# Shaping a minibinder against ribosomal protein bS16

The target, small ribosomal subunit protein bS16 from the Microgenomates group: MVIIRLAREGKKNDPFYRIVAIESKRKREGKALDILGTWFPRRKELEINRKKLETWVGNGAQVSSVVSKLIEK

The starting binder, a helical miniprotein of 78 residues: SLVERLFRQLMRAIRAGDDRETVRLLKLLEREANLDEKTEIMVTVAKMPLSETQQNALIPFIDAVLPHDEAEEAANNQ

Computed backbone of the complex, before any changes:
């Protein structure tokens, strides 16, 4: 099962997050199948490729609660 | 409810630039709020303008939420 969720990157005091398509709910550190965007909370920047997101969801991917709320207007 | 009142207090502290109160309230909400409430709090606060101290305090809150973050239809603790 593919889920669209955040993956933590960067340093402890300067993290950023990637929005990734990833297999298996049990593998937090599993390899991403695709990278859909980035979120830089300190810079208040959110980038997401909505076309990729729609494609993954159309193929049966589920969106995590955090990503769903983060990309809402 | 208690969580709603604390969340309102948190937003007030952030807007006032009260870094100490902001940190205190984030730690308290991490303990008191359920996963669905934490997710809403985290996203709301992350979209607000924050001081460096406030932003640093938000990071542990995000790290408390993300390991439990699940798909909306598959959620069992939200």
């Amino acid at each position: 099962m593919v889920i669209i969720r955040l993956a933590r990157e960067g340093k402890k005091n300067d993290p950023f997050y990637r929005i990734v398509a990833i297999e298996s709910k049990r593998k937090r550190e599993g390899k991403a199948l695709d990278i859909l965007g980035t979120w830089f909370p300190r810079r208040k920047e959110l980038e997401i490729n909505r076309k990729k997101l729609e494609t993954w969801v159309g193929n049966g991917a589920q969106v995590s609660s955090v990503v769903s709320k983060l990309i809402e207007k | 409810s208690l969580v709603e009142r604390l969340f309102r207090q948190l937003m007030r502290a952030i807007r006032a630039g009260d870094d100490r109160e902001t940190v205190r309230l984030l730690k308290l909400l991490e303990r008191e709020a359920n996963l669905d409430e934490k997710t809403e709090i985290m996203v709301t606060v992350a979209k607000m303008p924050l001081s460096e101290t406030q932003q640093n305090a938000l990071i542990p809150f995000i790290d408390a939420v993300l390991p439990h973050d699940e798909a909306e239809e598959a959620a069992n603790n939200q």

The site on the target combines nonpolar and aromatic side chains (L6, P15, Y17, W39, P41, V66, L70) with basic ones (R5, R8, R42, K44, K69). The binder meets it with helices 3 and 4 and the loop between them. All structures and binding outcomes here are computational predictions, and none comes from an experiment.

Each design is made from, and compared with, the best sequence so far, called the parent.

## Helices 3 and 4 across the site

Design 1 makes the substitution D36E, which is expected to leave binding about the same. Neither aspartate nor the longer glutamate holds a steady contact with the target from this helix 3 position. The starting sequence remains the parent.

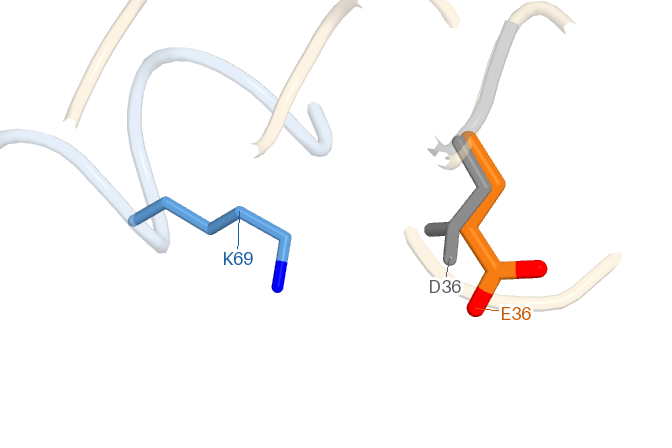
D36E, with the old side chain in gray, the new one in orange and target K69 in blue. In every panel, a dashed line is a polar contact in that particular model; the text counts only contacts that most of the models share.

Design 2, Q55M+H68Q+D69E, is expected to help. All three lie in helix 4. M55 gives up a hydrogen bond to target K44 but lies against P41 as well as R42, a reasonable setting for a flexible nonpolar chain. Position 68 has no steady contact before or after. E69 loses the hydrogen bond to target S64 while keeping those to the backbone of S65 and V66, at the start of a helix, where a carboxylate is often well placed.

Nearby, binder E70 gains a salt bridge to target R5, binder E73 reaches I3, and binder A71 leaves Q62. No single substitution can be credited, and all three enter the new parent.

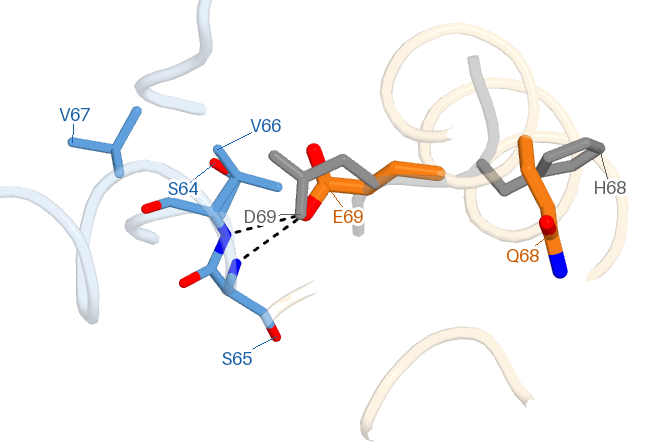
D69E and H68Q, with target S64, S65, V66 and V67.

In design 3, T39I+M55R+D63L is expected to hurt greatly. The binder can no longer be placed reliably, so only the old contacts can be read. T39 in helix 3 rests against target S65, V66 and K69, and M55 against P41 and R42. D63 in helix 4 forms a salt bridge with target R8 and a hydrogen bond with Y17. Leucine can make neither, which offers a plausible explanation, though D63L is not tested alone. The parent is kept.

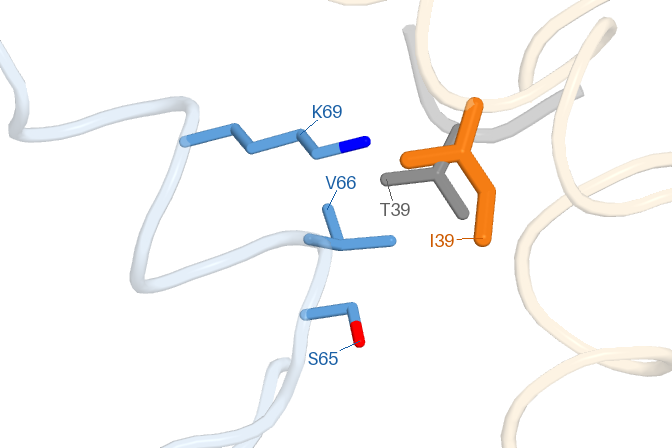
T39I, with target S65, V66 and K69.

## The aromatic patch and the end of helix 4

Design 4 carries L50T+I62M+V65F and is expected to hurt substantially. In the loop, T50 adds a hydrogen bond to target K44, and in helix 4, F65 meets V66 more fully than valine does. However, I62 spans target Y17, W39 and P41, whereas M62 keeps only the last two. Binder D63 also loses its hydrogen bond to Y17 and its packing against R8, and binder L66 loses V66. Branched isoleucine may fit this patch in a way that gains elsewhere cannot replace. None of the substitutions is retained.

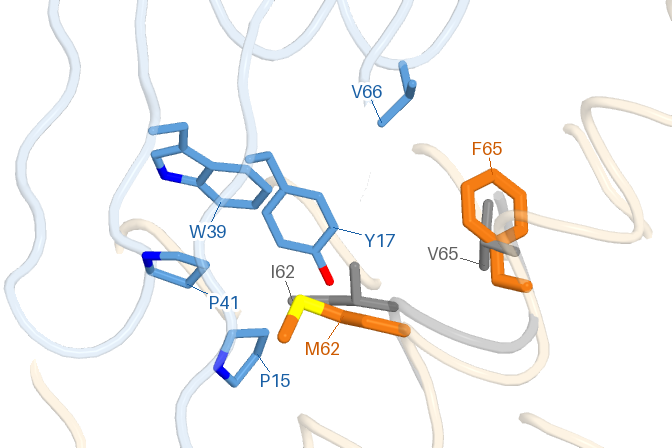
I62M and V65F, with target P15, Y17, W39, P41 and V66.

With L66A+E70Q+E73D, design 5 is expected to hurt binding badly. Binder L66 bridges target L6, Y17 and V66, while alanine only grazes the first two. Q70 stays against target R5 without the salt bridge, and the shorter D73 loses its own bridge to R5 and most of its contact with I3. Binder M42 and D63 also lose packing against V66 and R8, respectively. Lost nonpolar burial probably contributes, but these helix 4 changes cannot be separated here. The parent stands.

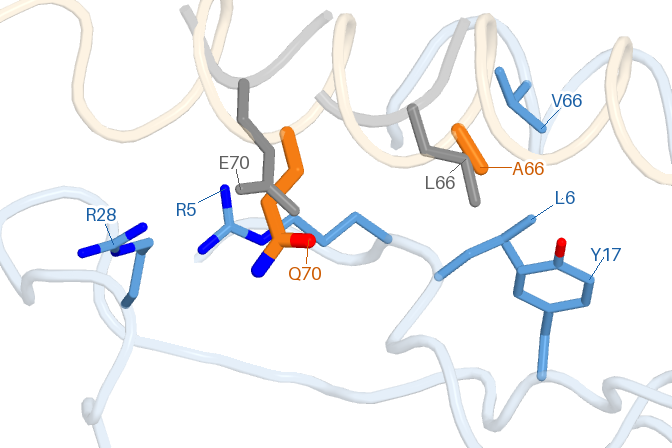
E70Q and L66A, with target R5, L6, Y17, R28 and V66.

Design 6, A46S+Q68H+E70A, is expected to hurt by a wide margin. S46 in helix 3 preserves alanine's contact with target W39 and its backbone hydrogen bond to K44, and position 68 still has no steady partner. A70 loses the salt bridge and nearly all contact with target R5, while binder T39 slips off S65. Shortening residue 70 is the likeliest cause, although this does not distinguish lost charge from lost reach. The design is set aside.

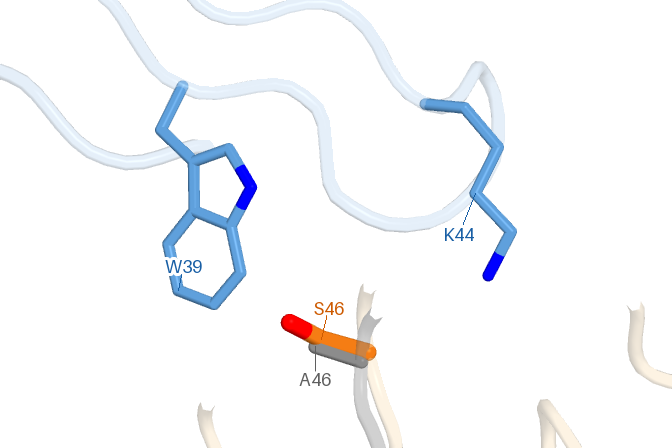
A46S, with target W39 and K44.

## The basic rim

For design 7, M11K+T53R+M55R is expected neither to help nor to hurt. Positions 11 in helix 1 and 53 in helix 4 make no lasting contact in either form. R55 trades target P41 for a hydrogen bond to the backbone of R42. Among other shifts, binder E40 gains a salt bridge to K69, while binder A46 and M48 lose their backbone hydrogen bonds to K44. Gains and losses may cancel, and the parent is unchanged.

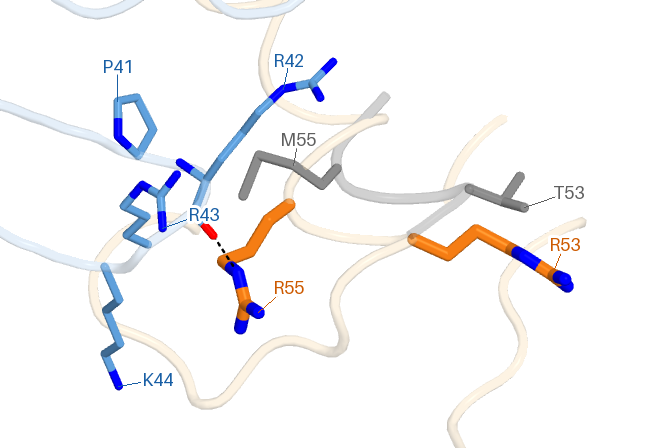
M55R and T53R, with target P41, R42, R43 and K44.

Design 8 introduces K47R+N56G+V65A, which is expected to hurt severely. At the end of helix 3, R47 hydrogen bonds to the backbone of target K69, E72 and K73, where lysine only brushes the surface. In helix 4, G56 loses the hydrogen bond to target R42, A65 loses a light touch on V66, and E69 also lets go of V66. New salt bridges from binder E40 and E52 do not rescue the design. Glycine may additionally weaken the helix. The parent is retained.

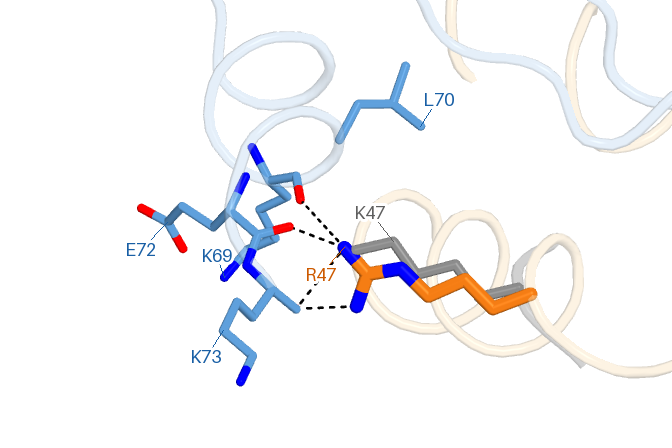
K47R, with target K69, L70, E72 and K73.

In design 9, E40D+I59R+E70F is expected to hurt greatly, and no dependable bound arrangement emerges. In the parent, E40 in helix 3 scarcely reaches target K69, I59 in helix 4 covers P15, and E70 pairs with R5. Arginine at 59 would bring positive charge to a nonpolar contact amid basic residues, and phenylalanine at 70 would replace a flexible chain with a rigid ring. Either could be responsible. Nothing is carried forward.

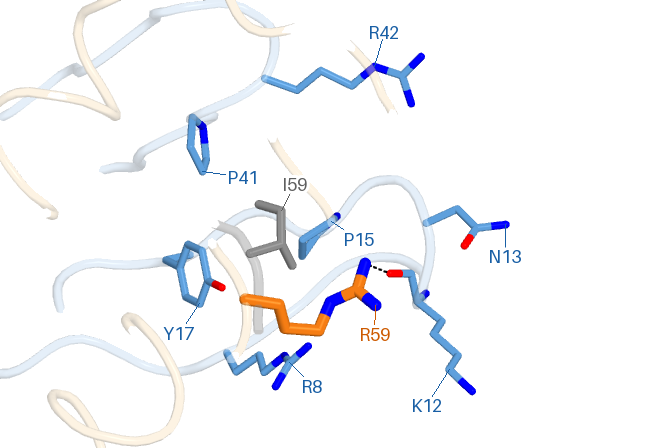
I59R, with target R8, K12, N13, P15, Y17, P41 and R42.

Design 10 combines T39I+A46S+E70R and is expected to help. I39 meets the same target residues as threonine (S65, V66 and K69) with a more nonpolar surface, and S46 keeps the contacts with W39 and K44. R70 still lies along target R5, but a salt bridge becomes a close pairing of like charges.

The contacts do not clearly explain the gain. They do suggest that the salt bridge is dispensable when a long side chain maintains contact. With T39I and M55R each tolerated elsewhere, D63L also becomes the stronger suspect in design 3. Design 10 is the new parent.

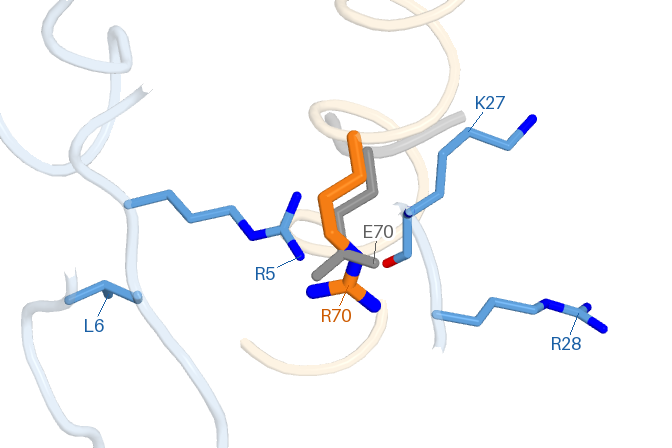
E70R, with target R5, L6, K27 and R28.

## The middle of helix 4

Design 11, L50E+I59E+I62W, is expected to hurt heavily, and its position on the target is too uncertain to interpret. The parent's L50 only skims target K44, but I59 covers P15 and P41, and I62 sits against Y17, W39 and P41. A carboxylate against the prolines or an oversized ring against the aromatics could each disrupt the fit. The parent stays.

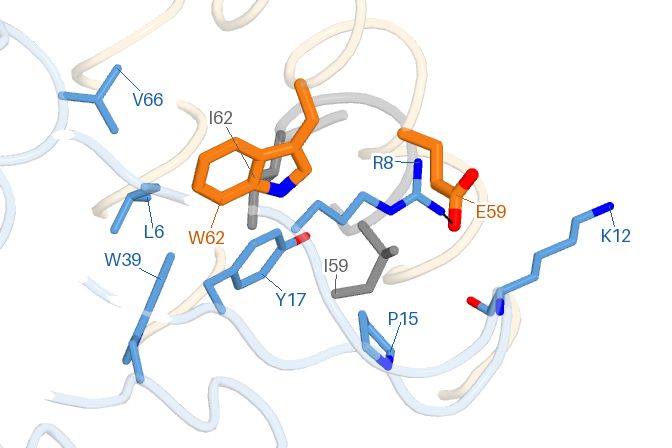
I62W and I59E, with target L6, R8, K12, P15, Y17, W39 and V66.

The single substitution L66T, design 12, is expected to hurt greatly. Leucine reaches target L6, Y17 and V66, whereas the shorter, more polar threonine retains only a trace of contact with L6. This isolates position 66. Together with the alanine in design 5, it suggests that this hollow needs a sizeable hydrophobic side chain. Leucine is kept.

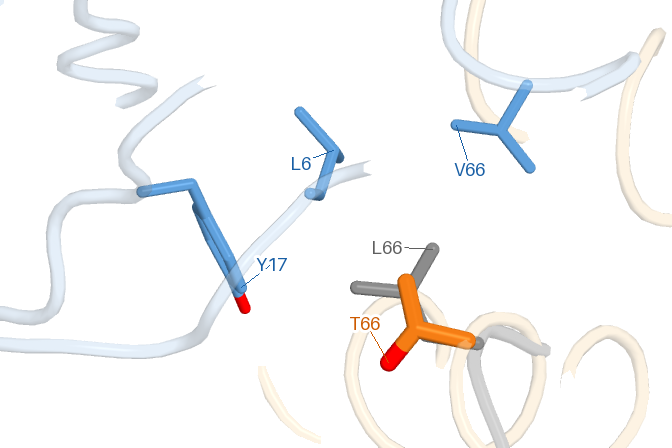
L66T, with target L6, Y17 and V66.

Design 13 makes P60D, which is expected to help. Neither residue steadily contacts the target, and the only other change is that binder D63 loses its packing against R8 while keeping the salt bridge. Contacts therefore do not account for the gain. Proline lacks the amide hydrogen needed for helical hydrogen bonding, so its removal may steady helix 4. A negative charge may also suit the basic target. D60 joins the parent.

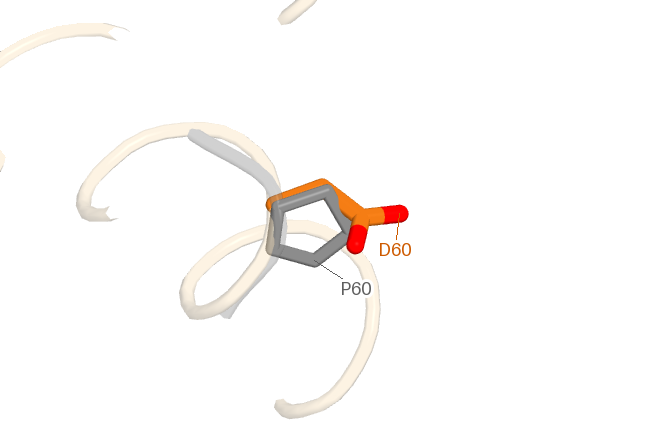
P60D, with no target residue near enough to draw.

## The outer positions and the span of helix 4

In design 14, E21R is expected to make little difference. This helix 2 position has no steady target contact with either charge, and the parent keeps glutamate.

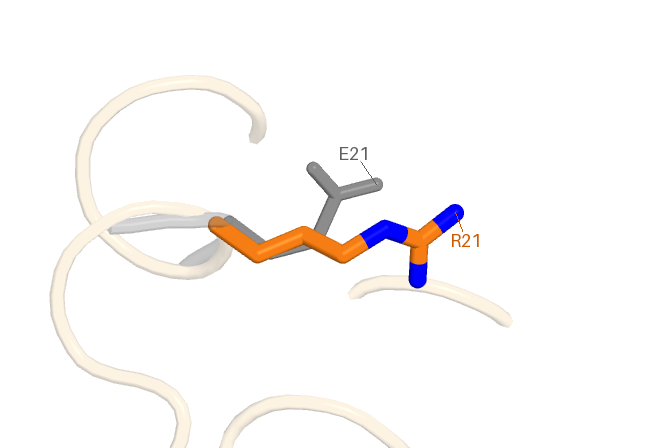
E21R, with no target residue near enough to draw.

Design 15, L50D+I62F+R70E, is expected to hurt substantially. D50 gains a salt bridge to target K44, E70 forms bridges to R5 and R28, and binder M42 gains contact with V66. F62, however, keeps target W39 and loses Y17, as methionine does in design 4. The fit at 62 may outweigh the added charge pairs, although every design that changes I62 also changes L50. The parent is unchanged.

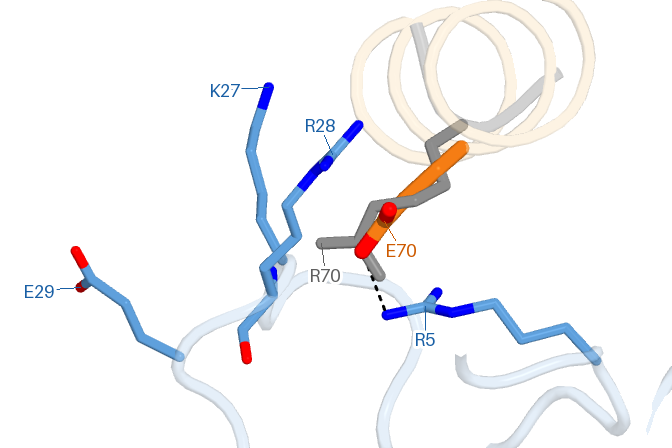
R70E, with target R5, K27, R28 and E29.

Design 16 applies D36E to the current parent, with no appreciable effect expected. Neither side chain engages the target steadily, and aspartate remains.

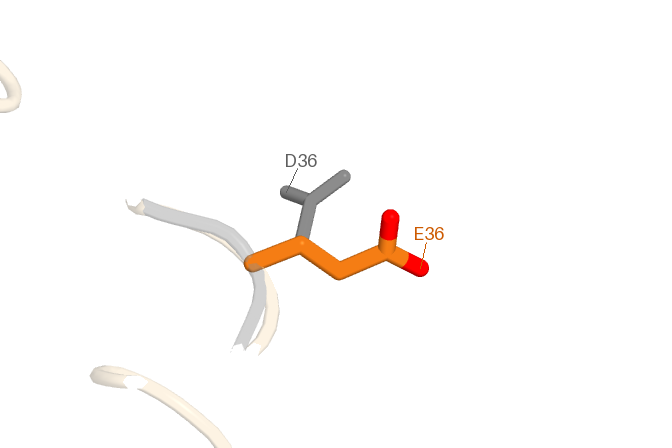
D36E, with no target residue near enough to draw.

## The whole interface

The best sequence is design 13, which carries T39I+A46S+Q55M+P60D+H68Q+D69E+E70R. It is predicted to bind far better than the starting sequence, and its interface is modelled with confidence.

Its sequence: SLVERLFRQLMRAIRAGDDRETVRLLKLLEREANLDEKIEIMVTVSKMPLSETQMNALIDFIDAVLPQERAEEAANNQ

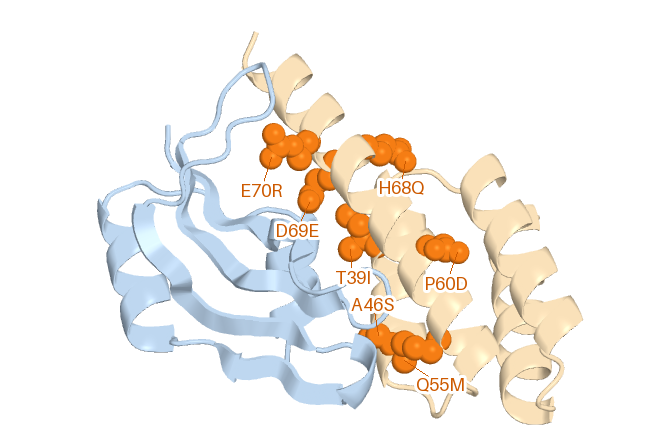
The final complex, with the target in pale blue, the binder in pale orange and side chains that differ from the start as orange spheres.

The predictions favor an aliphatic stripe along binder helix 4: I59 on target P15 and P41, I62 on Y17 and W39, and L66 among L6, Y17 and V66. The evidence is most direct for L66. Binder I39, M42, V43 and M55 extend this nonpolar surface.

Around it, the favored design keeps specific polar contacts: binder N56 with R42, D63 with R8 and Y17, E69 with the backbone of S65 and V66, and the backbone of binder S46 and M48 with K44. Position 70 appears to need a long, flexible side chain against target R5, with either charge tolerated. At position 60, aspartate is preferred to proline.

The predictions argue against small or polar residues at 66. Less directly, because these changes come in combinations, they disfavor charge at 59, methionine or aromatics at 62, polar residues at 50, glycine at 56 and leucine at 63. Extra salt bridges at the rim are not expected to compensate for a disturbed hydrophobic center.